Substitutions in a Minibinder Directed at a Ribonuclease P Protein

The surface that the binder covers on the ribonuclease P protein component from Syntrophomonadaceae spans several strands and their neighbouring helices and loops, and it mixes nonpolar side chains with lysines. The binder, a 70-residue miniprotein, meets it mainly through its second helix. All structures and binding outcomes described here are computational estimates, and none has been measured.

The target sequence is: MFSKENRISRPKEYNNIYKYGKKRLGRYIILFYIKNNLELNRFGFVASKKIGNAVTRNRAKRIMRSIVRQKVFIKNGYDIVIVTKRNIVGAEFKDIEKDFDKVTQKEGLC

The starting binder sequence is: HDEEEIEFLKEIEKFLESMVKFIERMLKKAKKSKNSSKKIRKILRKMKETLEDKIVILDIKIDILESEQQ

Structure prediction before any mutation:
Amino acid sequence: MFSKENRISRPKEYNNIYKYGKKRLGRYIILFYIKNNLELNRFGFVASKKIGNAVTRNRAKRIMRSIVRQKVFIKNGYDIVIVTKRNIVGAEFKDIEKDFDKVTQKEGLC
Amino acid sequence: HDEEEIEFLKEIEKFLESMVKFIERMLKKAKKSKNSSKKIRKILRKMKETLEDKIVILDIKIDILESEQQ
């Protein structure tokens, strides 16, 4: 899932998604996504500075990668950025996963 | 180039954070008051939530711009 071809890597690509993409707010995450010109989904994982130091931010990103890796996406051809919010710190994995499921199912992505 | 934009965005973020702190103080006062309006508390909570979401979005933009300077 997160091979080089499934990764959003360029800052301009992130800015494009933030500027023109759809934004959906969850309890622990913010979802941004936009159609791309590929046949596959690409992912970016971003942790807010508000959640803590670099170790804490990297842990939040690892949690989100683990959740996304387990999911089956029914839509393809999207660039999807998942941003973690401060309240993810101390949250249980199952609650974060439920939040992700709610947001992505509401948008028809999963 | 982006150094001036980063500094400007950080100043805006600081301001929004101070507004959140002010609202938190007001919510604490309202919790202690028997006469505090449920309507006013709801408005304050909604304002806080909106500001917090904007701060997160600013954090994202700042983080991306800072990573470009590497």

Each mutant is compared with the baseline, the best design up to that point. Substitutions always refer to the binder.

The first mutant, E17K, alters a glutamate in the first helix that forms a salt bridge with target Lys50. Its predicted complex appears less stable than the baseline. No reliable binding pose emerges, plausibly because an attraction has become a repulsion between two lysines.

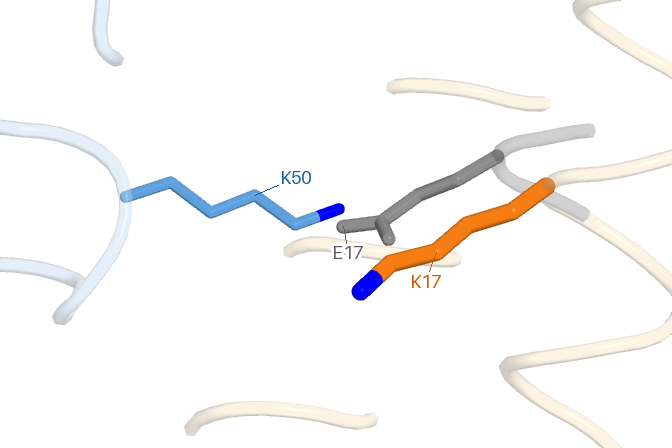
E17K is shown beside target Lys50, with the old side chain gray, the new one orange and the target's residues blue. In every panel, a dashed line is a polar contact in that particular model; some don't hold up in repeat predictions, and the text doesn't count them.

E49M replaces a second-helix glutamate that has no consistent contact with the target. The computed verdict is neutral. Methionine makes no lasting contact either, which suggests that the position contributes little to the interface.

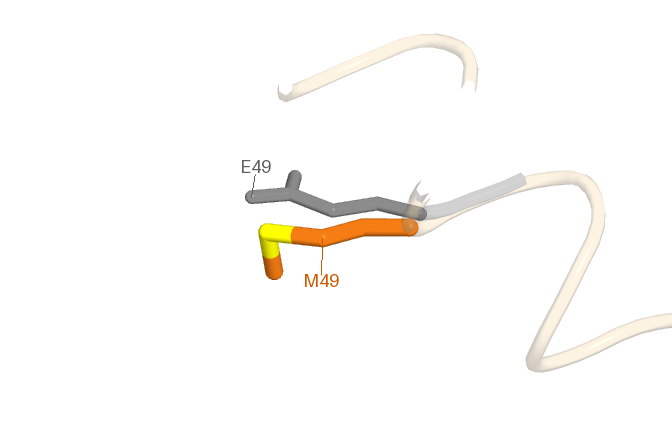
E49M is shown with no target residue close enough to draw.

E68D shortens a glutamate near the end of the second helix that rests against target Pro11. The predicted outcome for binding is essentially no change. Aspartate keeps the charge but loses the contact, so this peripheral packing seems dispensable.

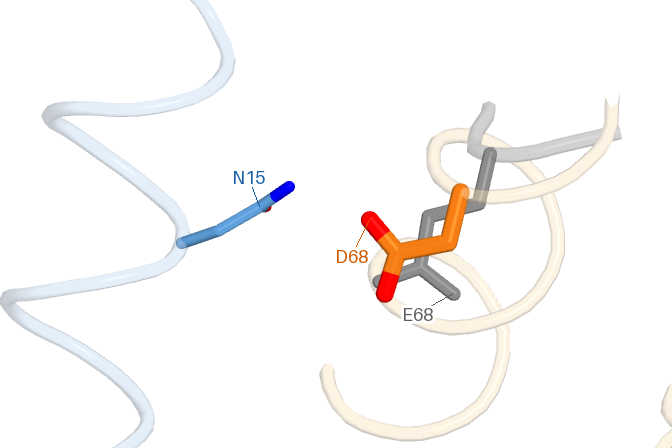
E68D is shown near target Asn15, with the old binder laid onto the new pose.

D63T replaces an aspartate that lies against target Lys49. Under this substitution, modelled binding is about the same. Threonine holds no regular contact, implying that the starting design depends little on a negative charge here.

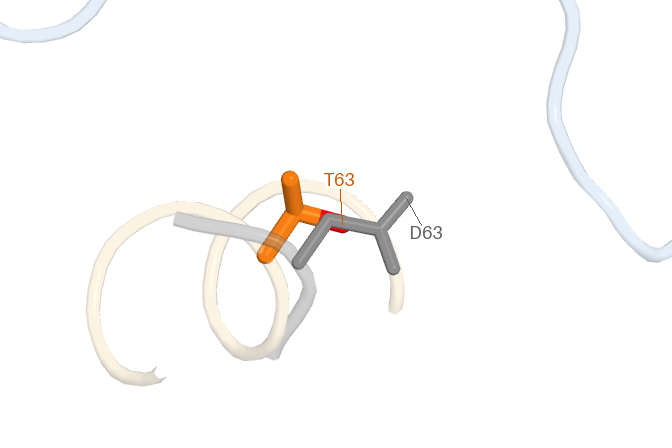
D63T is shown with the old binder laid onto the new pose and no target residue in range.

K34G removes a lysine side chain from the binder's loop, where it does not engage the target. The substitution is predicted to be neutral for binding. Glycine also stays clear of the target, and although binder Asp59 loses its hydrogen bond to target Ser48, no cost is apparent.

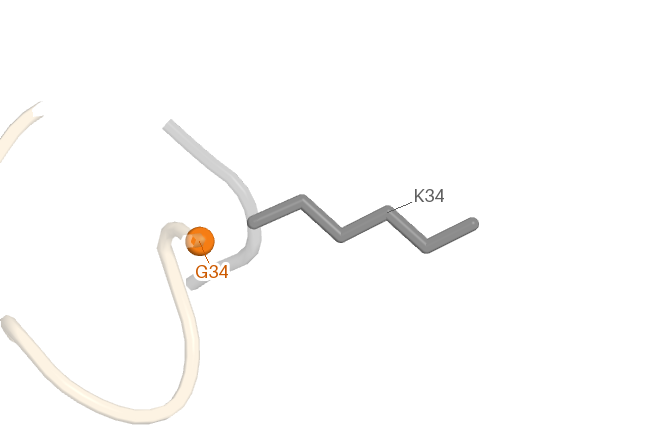
K34G is shown with the old binder laid onto the new pose and no target residue nearby.

I57Y exchanges a second-helix isoleucine that packs against Lys23 on a target strand. The modelled complex appears less stable than the baseline, and the binder cannot be placed with confidence. The tyrosine ring is probably too bulky for a space that accommodates a compact aliphatic group.

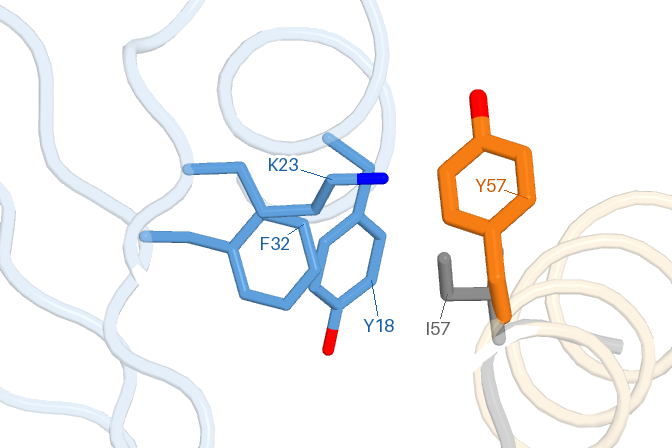
I57Y is shown with target Tyr18, Lys23 and Phe32.

K10L changes a first-helix lysine with no persistent target contact. The predicted verdict is a loss. The mutant lacks a dependable pose, a result that the contacts do not explain.

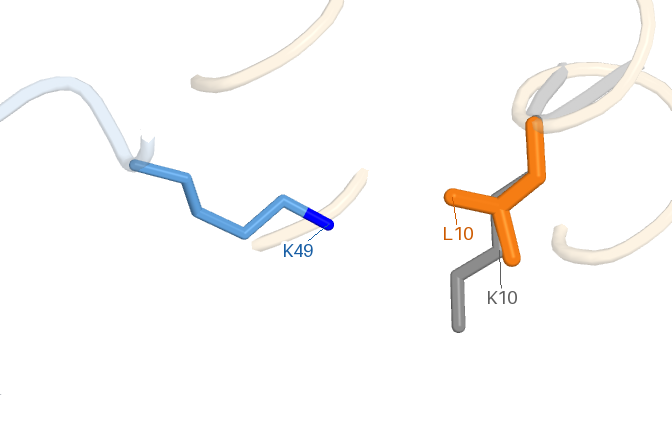
K10L is shown near target Lys49, with the mutant laid onto the earlier design's pose.

D63A returns to the aspartate beside target Lys49. The expected outcome is little change in binding. Alanine makes no stable contact, while binder Ile57 gains one with target Ile30 and the bond between binder Asp59 and target Ser48 lapses. As with threonine, the aspartate appears replaceable in this design.

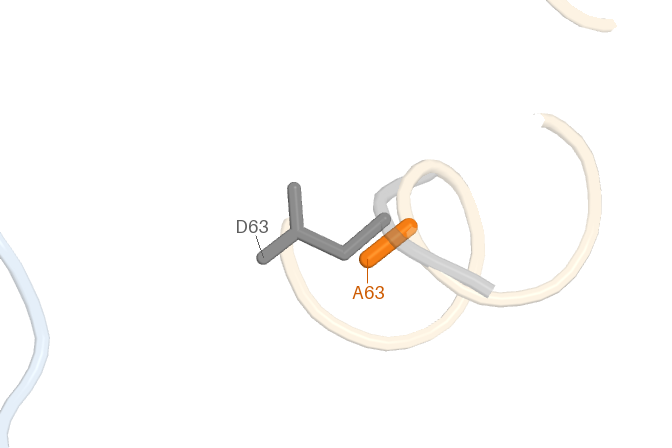
D63A is shown with the old binder laid onto the new pose and no target residue within reach.

D59M replaces the second-helix aspartate that hydrogen-bonds to Ser48 in a target loop. With this substitution, predicted binding is worse, and the pose becomes uncertain. Since two earlier mutants lose that bond without penalty, the likelier cause is a long, uncharged side chain where a short acid sat beside target Lys49 and Lys50.

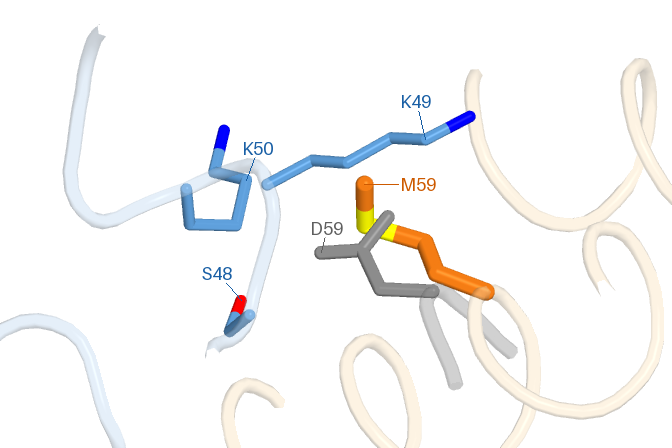
D59M is shown with target Ser48, Lys49 and Lys50.

I60V removes one carbon from a second-helix isoleucine that packs on target Tyr18, Val46 and Val83. The substitution is predicted to be strongly stabilizing for binding. Valine keeps Tyr18 and Val46 and touches Ser48 in place of Val83, while binder Ile57 reaches target Ile30 and binder Lys61 reaches target Tyr18. The smaller, still hydrophobic side chain probably lets the helix seat more closely. I60V is carried forward as the new baseline.

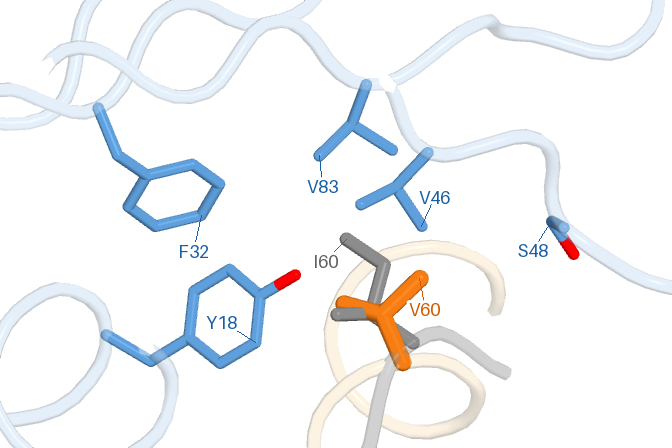
I60V is shown with target Tyr18, Phe32, Val46, Ser48 and Val83.

L9H alters a first-helix leucine that makes no regular contact with the target. The predicted complex appears about as stable as the baseline. Histidine likewise finds no partner, consistent with a position outside the interface.

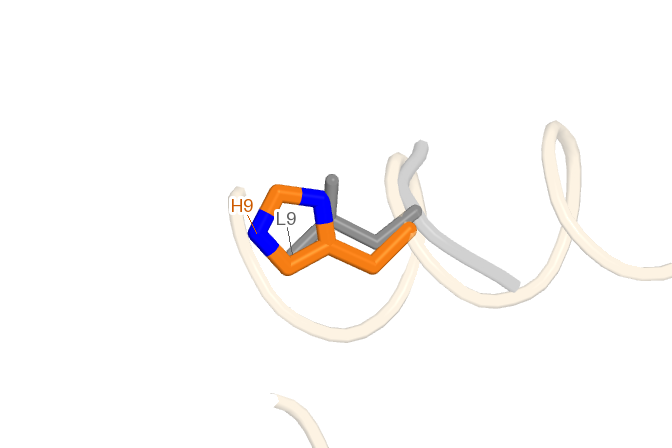
L9H is shown with no target residue near enough to appear.

V60N replaces the valine now resting on target Tyr18, Val46 and Ser48. The computed verdict is a large loss, and no credible pose remains. Asparagine is similar in size but polar, and burying its amide against a largely nonpolar patch probably costs hydration that the target cannot repay.

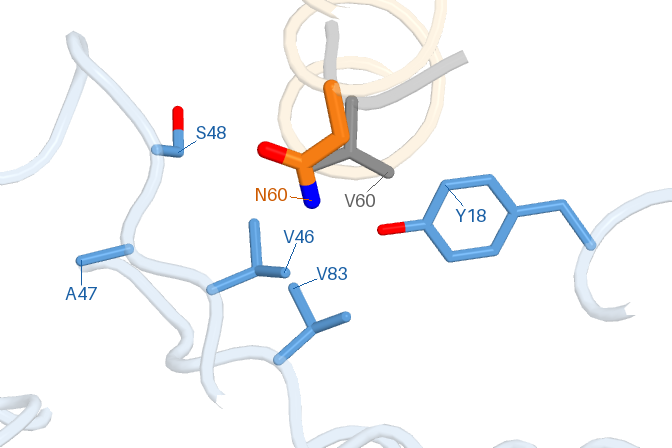
V60N is shown with target Tyr18, Val46, Ala47, Ser48 and Val83.

D53Y exchanges a second-helix aspartate that forms a salt bridge with Lys85 in a target loop. The predicted outcome is a steep decline in binding, with no well-defined placement of the binder. Tyrosine both removes the charge and adds bulk, and either could be responsible.

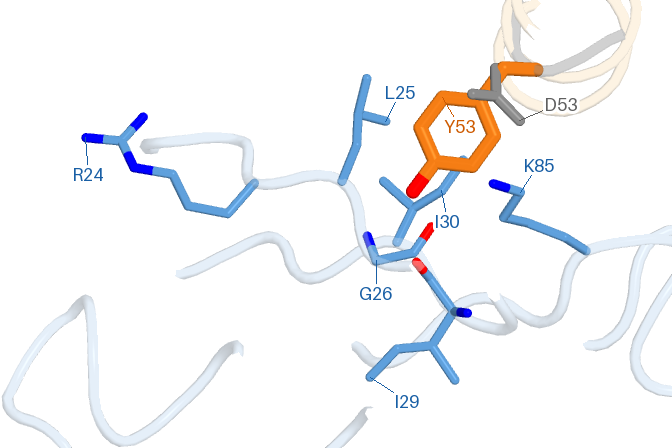
D53Y is shown with target Arg24, Leu25, Gly26, Ile29, Ile30 and Lys85, the mutant laid onto the earlier design's pose.

V56P replaces a valine within the second helix that packs against target Ile30 and Ser48. Modelled binding is much worse, and the pose is no longer reliable. Proline cannot donate a backbone hydrogen bond, so it probably distorts the helix that carries most of the interface.

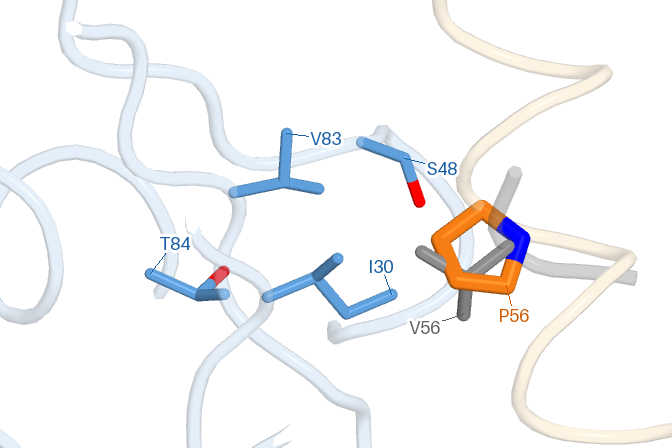
V56P is shown with target Ile30, Ser48, Val83 and Thr84.

D59E lengthens an aspartate that, in the present baseline, hydrogen-bonds to target Ser48 and the backbone of Lys49 and packs on Lys50. The substitution is predicted to be strongly destabilizing. Glutamate retains the Ser48 and Lys50 contacts but not the backbone bond. Binder Val60 gains target Val83, whereas binder Ile55 and Lys61 lose target Lys50 and Tyr18, respectively. Charge alone thus seems insufficient, and the methionine and glutamate results together suggest that the loop needs aspartate's short reach.

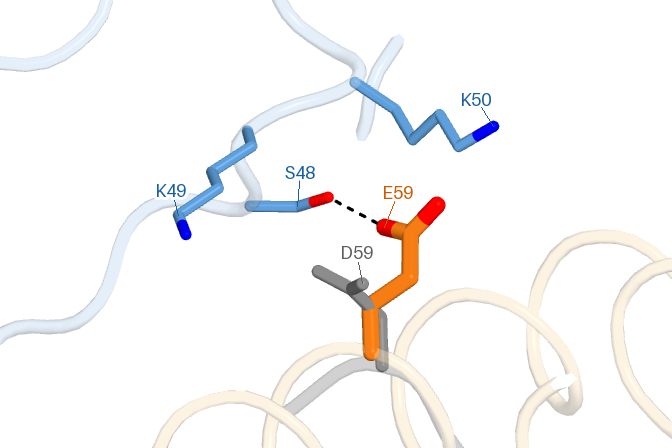
D59E is shown with target Ser48, Lys49 and Lys50.

K61L changes a second-helix lysine that lies against target Tyr18. The computed complex appears far less stable than the baseline. Leucine still touches Tyr18, and binder Ile57 gains contact with that ring as binder Ile64 loses it. A branched side chain may fit the ring less well than flexible lysine, though these modest shifts hardly account for the size of the effect.

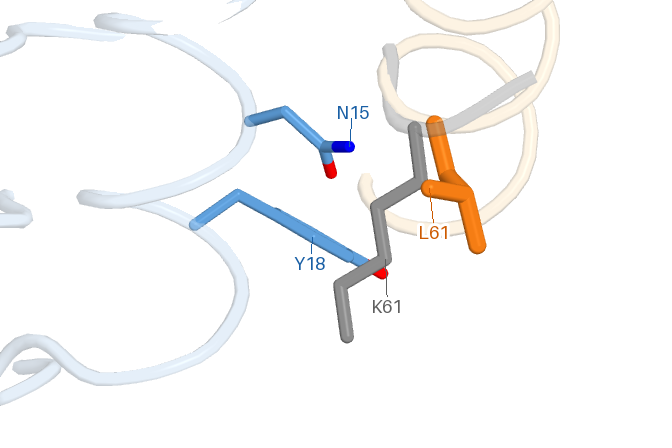
K61L is shown with target Asn15 and Tyr18.

I64A trims a second-helix isoleucine that packs on target Pro11, Tyr14, Asn15 and Tyr18. The predicted verdict is a gain. Alanine keeps Tyr18, and its backbone forms a hydrogen bond with Asn15. Binder Val60 gains target Val83, binder Leu65 gains target Asn15, and binder Glu68 moves from target Pro11 to Lys12. Removing bulk probably allows the end of the binder helix to approach the target helix. I64A is carried forward.

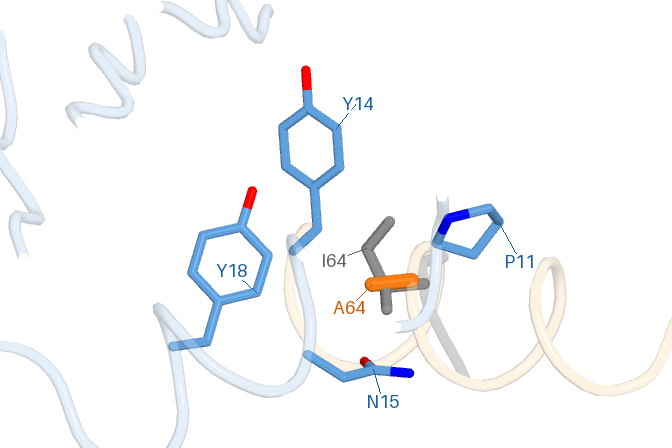
I64A is shown with target Pro11, Tyr14, Asn15 and Tyr18.

The best design overall is therefore I60V/I64A. Its interface is modelled with confidence, and it is predicted to bind far better than the starting design.

Its sequence is: HDEEEIEFLKEIEKFLESMVKFIERMLKKAKKSKNSSKKIRKILRKMKETLEDKIVILDVKIDALESEQQ

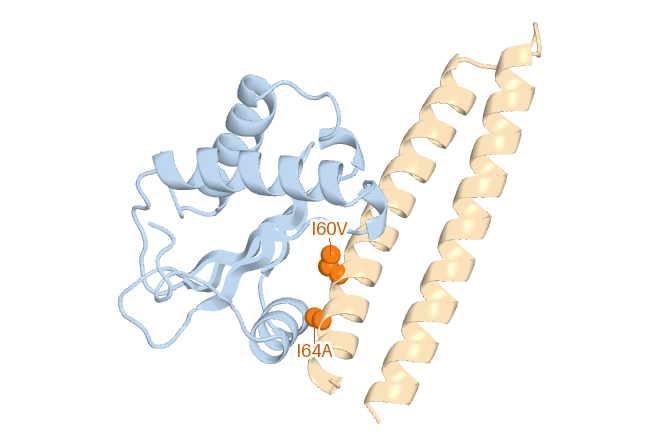
The final complex is shown with the target pale blue, the binder pale orange and the side chains that differ from the start as orange spheres.

For this target, the predictions favor an unbroken helix with a compact nonpolar face. Binder position 60 is best served by valine, which fits against target Tyr18, Val46, Ser48 and Val83, and position 64 by alanine, which lies on Tyr18 with its backbone bonded to Asn15. Alongside them, binder Val56 meets target Ser48, binder Ile57 meets target Lys23, Ile30 and Phe32, and binder Lys61 lies along target Tyr18.

Around this core, the predictions favor acids facing the target's lysines: binder Glu17 at Lys50, binder Asp53 at Lys85, and specifically aspartate at binder position 59, against Ser48, Lys49 and Lys50. Binder Glu13 and Asp63 also form salt bridges in the final model, with target Lys50 and Lys49 respectively, although Glu13 is untested and Asp63 is replaceable in the starting design. Binder positions 9, 34, 49 and 68 tolerate the substitutions tried.

The predictions disfavor a positive charge at binder position 17, tyrosine at 53 or 57, proline at 56, longer side chains at 59, a polar amide at 60, and leucine at 61 or, for reasons that remain unclear, at 10. Both retained substitutions make a hydrophobic side chain smaller, which suggests that this surface rewards a close fit more than added bulk.